# Reading the interface between a minibinder and FlhC

The starting design was a 66-residue minibinder that rested its first and third helices against FlhC, a flagellar transcriptional regulator from Gammaproteobacteria. All structures and outcomes here were computed, and no affinity was measured.

Target sequence: MRSNIFKPLPFLPVNHHLNRWAFGYYLVKRGFSNAIVQEETSFSYKQVRKVRSDLGVNERRGNCYGQDIMSSSDWIMYSMGVHVYCELCEKMTHIEAVVEAYDWLTRKTIAKSYDISGFYAACREISSGEAIFIECRHCYVEVFLGPGLRDKLVSRRCPACGHGDWEHPVSSRRIGHLASAKQVQQALF

Starting binder: MKNIKKMSDEEILELLREAFFDFDGDFESIKKLYKALRKHPSKEIRKAAKKLYNYLKYLETLEKKK

A model of the two together, with the target as the first chain:
Amino acid sequence: MRSNIFKPLPFLPVNHHLNRWAFGYYLVKRGFSNAIVQEETSFSYKQVRKVRSDLGVNERRGNCYGQDIMSSSDWIMYSMGVHVYCELCEKMTHIEAVVEAYDWLTRKTIAKSYDISGFYAACREISSGEAIFIECRHCYVEVFLGPGLRDKLVSRRCPACGHGDWEHPVSSRRIGHLASAKQVQQALF
Amino acid sequence: MKNIKKMSDEEILELLREAFFDFDGDFESIKKLYKALRKHPSKEIRKAAKKLYNYLKYLETLEKKK
Repeated sequence: MRSNIFKPLPFLPVNHHLNRWAFGYYLVKRGFSNAIVQEETSFSYKQVRKVRSDLGVNERRGNCYGQDIMSSSDWIMYSMGVHVYCELCEKMTHIEAVVEAYDWLTRKTIAKSYDISGFYAACREISSGEAIFIECRHCYVEVFLGPGLRDKLVSRRCPACGHGDWEHPVSSRRIGHLASAKQVQQALF
Repeated sequence: MKNIKKMSDEEILELLREAFFDFDGDFESIKKLYKALRKHPSKEIRKAAKKLYNYLKYLETLEKKK
């Protein structure tokens, strides 16, 4: 299975303006929201609209900012993908790791309901320390726990085994404050 | 064909990582790996094997729903 990771034009420097435009087209084609494309390319809104017009790709509807994943299938799948993202960050850029981890998910499952922009947001939250992994004490699966999910943890059961016996979490404010280097560097095994 | 009884804990953890990242849908291989490790003397290894099994069992369940 081939990776669909962005490959810069080989005869130009990576930071060349043509590579920036090529990257913008790539991100829009992959389905990223305008906000993410602008963040990753430094494009203006007008530049992103031009790319979408050229590709015939409509803007995605707003409000898919995806830290509030509460269905069992989405929760475990995003948790798995974010673990892969963390491992890949050792050897590639943040955006490359997001795309590769997302493609890993789609190769392993039929990820029809998963929005790449929502997945990007989860990856950003874990890398910034706003989110953590939390371990089920029964089955040892480590699930993603974002700021939007922390208040709901006590009422939630592990999506893999159905038990509600979690390792002891710290408060969401303290987790965000303490989460810099150590919380982001979570090895899956 | 790995001889798990001769492997160090670190080698086993690497094997588990490889099984997770390279998983191609062959859940029977994962079951065999878990069964070989579920009574390993190291708690770390038993925990890691159970974690792998539960993650990949969940993927198999999702595939069957489709």

On binder helix 1, F20 and F21 covered a largely hydrophobic target patch around M80, V84 and W104. Helix 3 presented K47, K50 and K51 to the target's E135, Y140 and E142, then laid Y55, Y58, L59 and L62 along the target helix bearing I76, M77 and M80. Each design was made from, and compared with, the best one so far, called the parent. Mutations always refer to the binder.

## Helix 3 and the target's loops

The first design combined L52V and E63N, and the prediction classed it as strongly affinity-enhancing. Binder E63 had only grazed target K108, T109 and I110, whereas N63 hydrogen-bonded to the K108 backbone and packed against the other two. An amide can donate a hydrogen bond where a carboxylate cannot, which may explain the fit.

The smaller V52 kept leucine's contact with target F189, which binder L16 and A48 now reached as F20 and K51 let go of it. Either mutation could have driven the gain, and both went into the new parent.

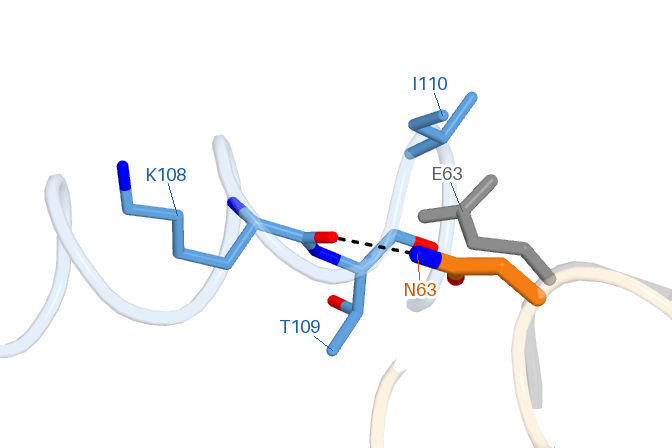
E63N beside target K108, T109 and I110, with the old side chain gray, the new one orange and the target's residues blue. Throughout, dashed lines are the polar contacts of just the one model drawn; the text counts only contacts that most of the models share.

In silico, A48V with N54E lowered affinity for the target. Binder A48 had sat against target F189, but valine only brushed target H177. E54 still touched target C139 without asparagine's hydrogen bond to its backbone. Extra bulk near F189 and the loss of a donor were both plausible costs, and the parent stayed.

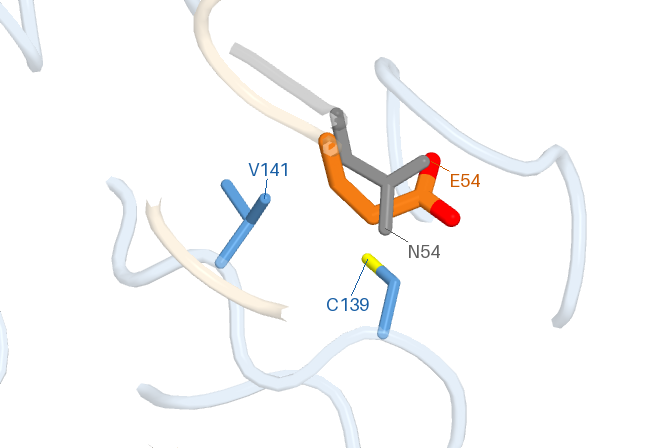
N54E with target C139 and V141.

## The hydrophobic patch and the neighboring strands

The F20L, D24G variant lost predicted affinity and was dropped. Binder F20 had spanned target M80, W104 and L188, while leucine reached only M80, suggesting that it was too small for the patch. Position 24 had no stable target contact with either side chain, though glycine could have loosened the binder's loop.

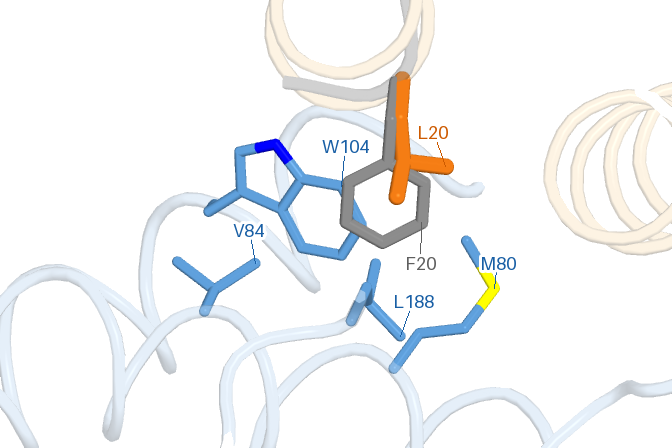
F20L with target M80, V84, W104 and L188.

K51F with Y58D was computed to be highly unfavorable for binding. In the parent, K51 had formed a salt bridge with target E142 and a hydrogen bond to the L188 backbone, while Y58 had covered target I76 and M77. The variant could not be placed reliably, so its contacts were unknown. Removing a cation from an acidic site and adding an anion beside a greasy one were both likely liabilities.

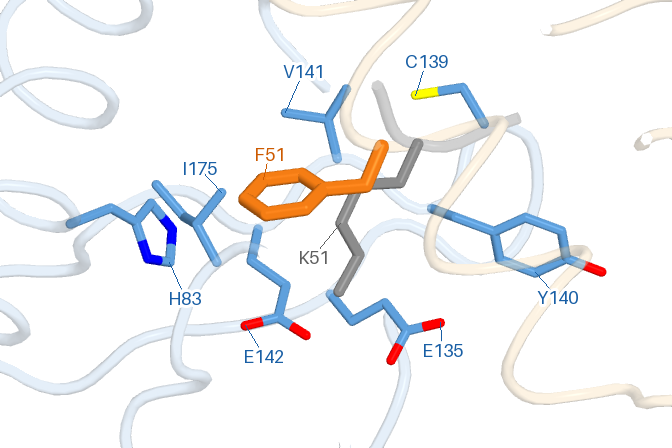
K51F with target residues including E135, Y140 and E142.

With F21A and V52T, the binder's modelled hold on the target was much weaker. Alanine kept a backbone hydrogen bond to target K108 but lost the one to W104, along with the ring's packing on V84 and E87. Threonine, shaped like valine but polar, no longer held target F189. Both mutations removed nonpolar contact, so either might have been responsible.

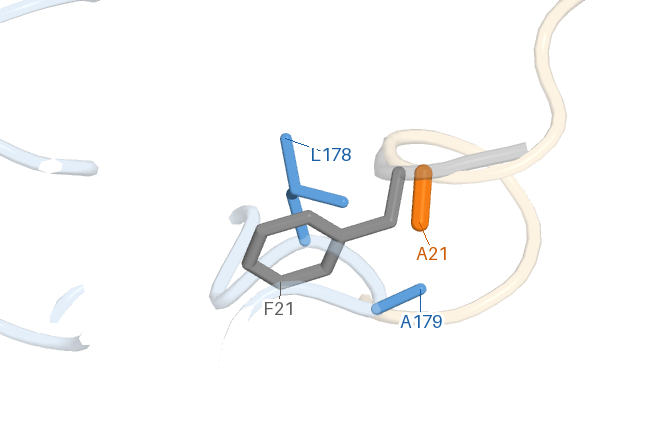
F21A near target L178 and A179, with the old binder overlaid on the new pose.

## Polar contacts around the rim

Predicted binding strength for N54D with K66R seemed far lower than for the parent. Aspartate gave up the hydrogen bond to the target C139 backbone and hardly met that residue, while binder K50 lost its bond to the target H138 backbone. At the binder's tip, position 66 merely shifted from target K112 to A111. As with glutamate, an acid at 54 looked poorly matched to the target backbone.

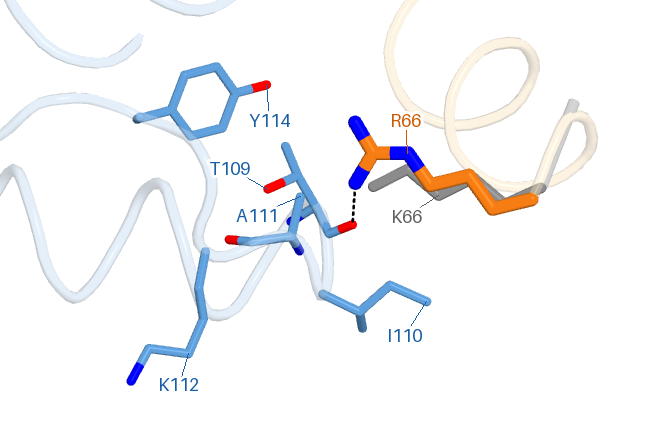
K66R with target I110, A111 and K112 among its neighbors.

The design carrying N54A and L59F was classed as affinity-reducing in the prediction. Alanine stayed against target C139 but had no side-chain group to bond with. Phenylalanine met the same target residues as leucine, M77, K108 and T109, so its bulk brought no new partner. Every replacement of N54 had lost the same hydrogen bond, which suggested that the amide mattered, although none was tested alone.

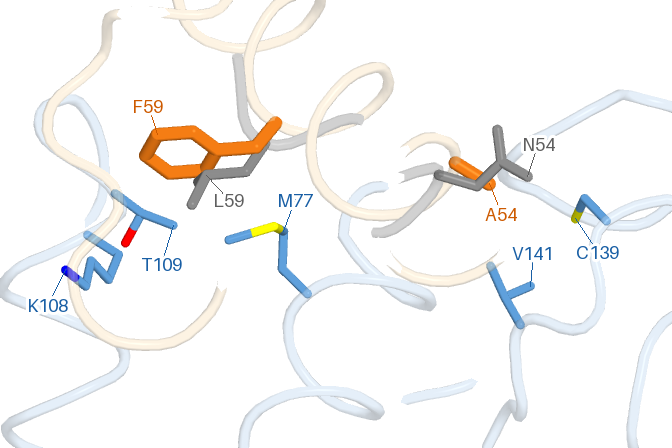
L59F and N54A with target M77, K108, T109, C139 and V141.

In silico, R17Q with F23E sharply lowered affinity. Binder R17 had formed a salt bridge with target E87 and leaned on F189, whereas glutamine offered only a hydrogen bond to E87. E23 gained a salt bridge with target R107 and contact with W104, and the backbone bond to K108 passed to binder D22. Binder L16 and V52 also came off target F189. The new charge pair evidently did not cover the losses.

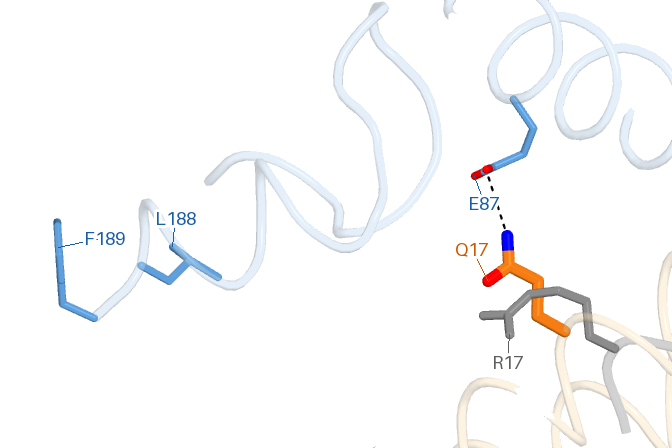
R17Q with target E87, L188 and F189.

The L13M, N63I variant lost a great deal of predicted affinity. Methionine touched target F189 as leucine had, though binder L16 and A48 gave way to F20 there. Isoleucine only skimmed target K108, without asparagine's hydrogen bond or its packing on T109 and I110. That fitted a preference for a small polar amide at 63, without ruling out a cost from M13.

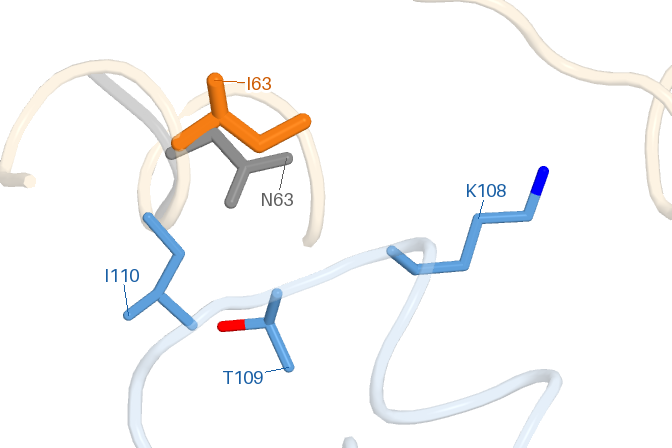
N63I with target K108, T109 and I110.

## The target's helical face

F20L with L62I was predicted to be unfavorable. Leucine at 20 again fell short, making only glancing contact with target M80, W104 and L188. Isoleucine at 62 preserved the contact with target M77, while binder Y58 lost a hydrogen bond to the target S73 backbone. The missing aromatic surface was the likelier cause.

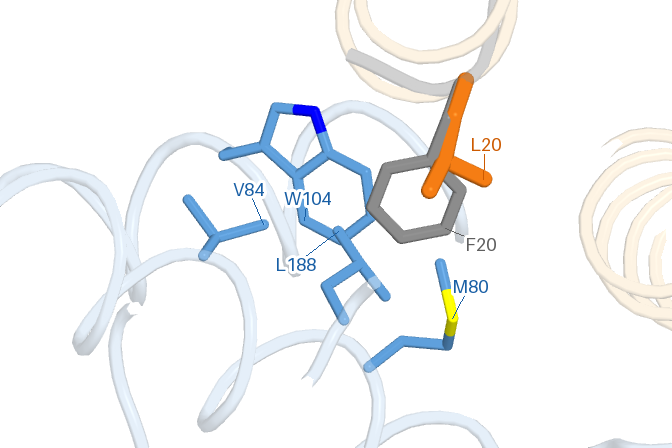
F20L among target M80, V84, W104 and L188.

With L59N and L62H, the computed hold on the target was far weaker. Asparagine kept target M77 but lost K108 and T109, and histidine left M77 without finding another partner. Binder N63 also lost its bond to the target K108 backbone. Nonpolar side chains here probably helped seat the end of helix 3.

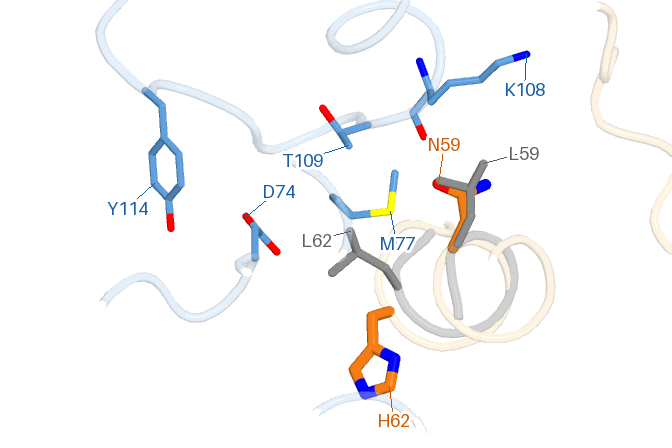
L59N and L62H with target residues including M77, K108 and T109.

Modelled binding for F23Y with Y55H seemed weaker than for the parent. Position 23 bonded to target K108 through its backbone either way. Histidine at 55 retained target M80, V141 and the hydrogen bond to the E142 backbone, but lost I76, L188 and the hydrogen bond to H83. The shorter ring apparently could not span the site as tyrosine had.

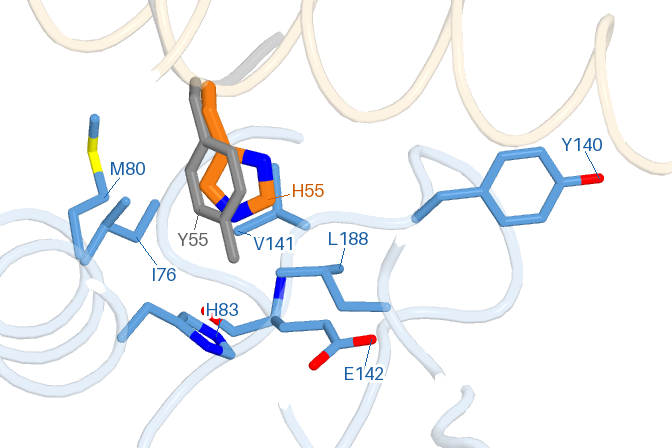
Y55H with target I76, M80, H83, V141 and E142 among its neighbors.

The prediction classed F20L with F21I as strongly affinity-reducing. L20 left the target's M80, W104 and L188 for I175. I21 kept a backbone bond to target W104 but lost the one to K108 and no longer packed on V84 or E87. Replacing both rings seemed to unseat this part of helix 1.

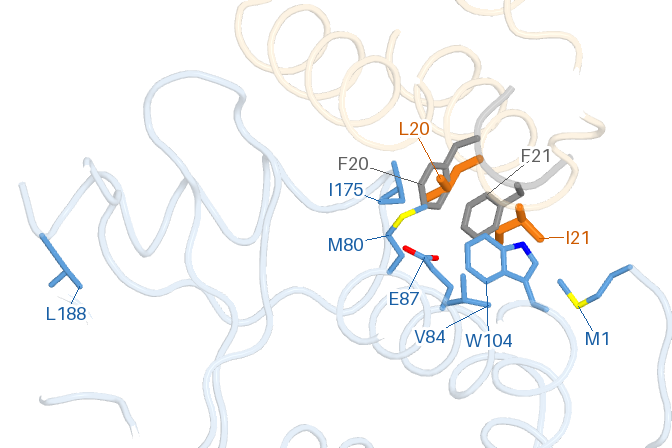
F21I and F20L with target residues including M80, V84, W104 and I175.

## Helix 3 along the target's strands

In silico, K50R with V52L lowered affinity. Arginine reproduced lysine's hydrogen bond to the target H138 backbone and its packing on Y140. Leucine still touched target F189, but binder A48 no longer did. The contacts explained little, although the reversion was consistent with valine leaving better room around F189.

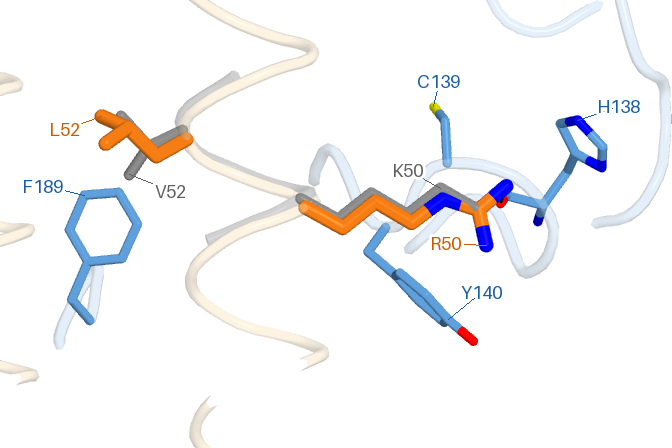
K50R and V52L with target H138, C139, Y140 and F189.

K47F with Y55I was computed to be very unfavorable. Binder K47 had paired with target E135 and lain against Y140, while phenylalanine made no lasting contact. Isoleucine at 55 retained only target M80 and V141, losing the hydrogen bonds to H83 and the E142 backbone. Hydrophobic bulk seemed a poor substitute for side chains that combined packing with polar bonds.

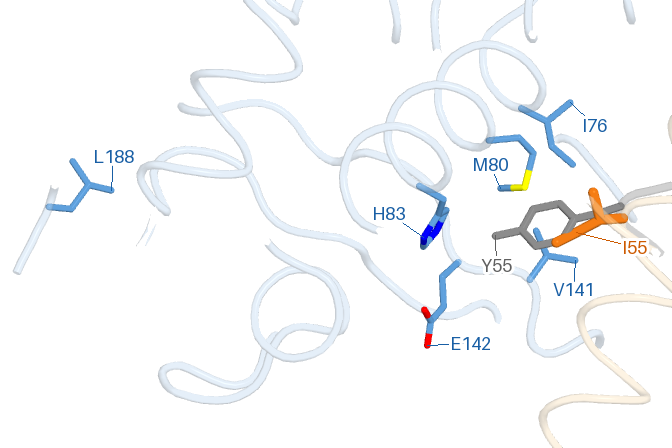
Y55I with target I76, M80, H83, V141, E142 and L188.

With K51R and L59I, the binder's predicted hold on the target was stronger. Lysine had formed a salt bridge with target E142 alone, whereas arginine bridged both E135 and E142 and hydrogen-bonded to the backbone of Y140 instead of L188. Its broad guanidinium group plausibly suited the paired acids.

Isoleucine at 59 stayed on target M77 and K108 and exchanged T109 for the more hydrophobic M80. Elsewhere, binder Y55 stopped packing on target H83, and binder Y58 lost its bond to target S73. Neither mutation was isolated, and both were carried into the new parent.

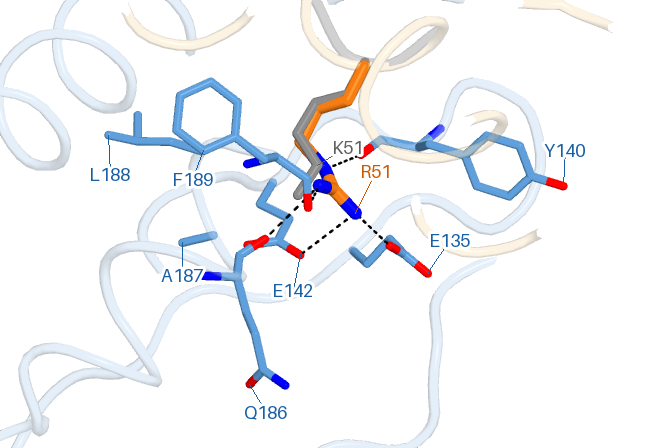
K51R with target residues including E135, Y140, E142 and L188.

## The end of helix 1

The F21L, E60D variant kept roughly the parent's predicted affinity and did not replace it. Leucine lost contact with target E87 but preserved the packing on V84 and the backbone bonds to W104 and K108, a combination that neither alanine nor isoleucine had managed. Position 60 had no steady partner before or after. An aromatic ring therefore appeared dispensable at 21.

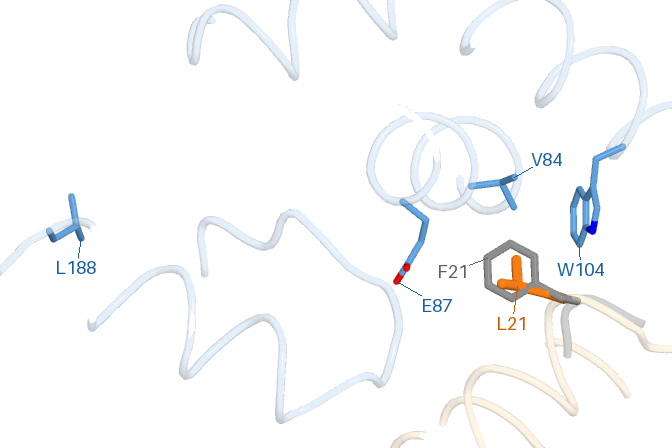
F21L with target V84, E87, W104 and L188.

## The whole interface

The best design carried K51R, L52V, L59I and E63N. It was predicted to bind far better than the start, and its interface was modelled with confidence.

Final binder: MKNIKKMSDEEILELLREAFFDFDGDFESIKKLYKALRKHPSKEIRKAAKRVYNYLKYIETLNKKK

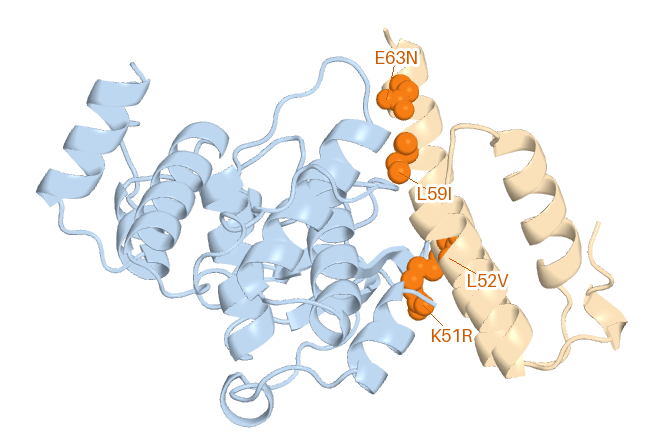
The final complex, with the target pale blue, the binder pale orange and the side chains that differ from the start as orange spheres.

Because mutations came in pairs, the preferences at single positions remained inferences. At the center, the predictions favored binder F20 against target M80, W104 and L188, and binder Y55 packing on the target while bonding to H83 and the E142 backbone. Around these they favored nonpolar side chains: phenylalanine or leucine at 21 on target V84, compact A48 and V52 near target F189, and Y58, I59 and L62 over target M77.

At the rim, they favored cations facing the target's acids, with binder R17 at E87, K47 at E135, and R51 between E135 and E142. They also favored asparagines at 54 and 63, bonding to the target backbone at C139 and at K108 and I110. The changes to avoid were shrinking F20 or Y55, removing those positive charges, replacing either asparagine, and putting polar or acidic side chains at 52, 58, 59 or 62.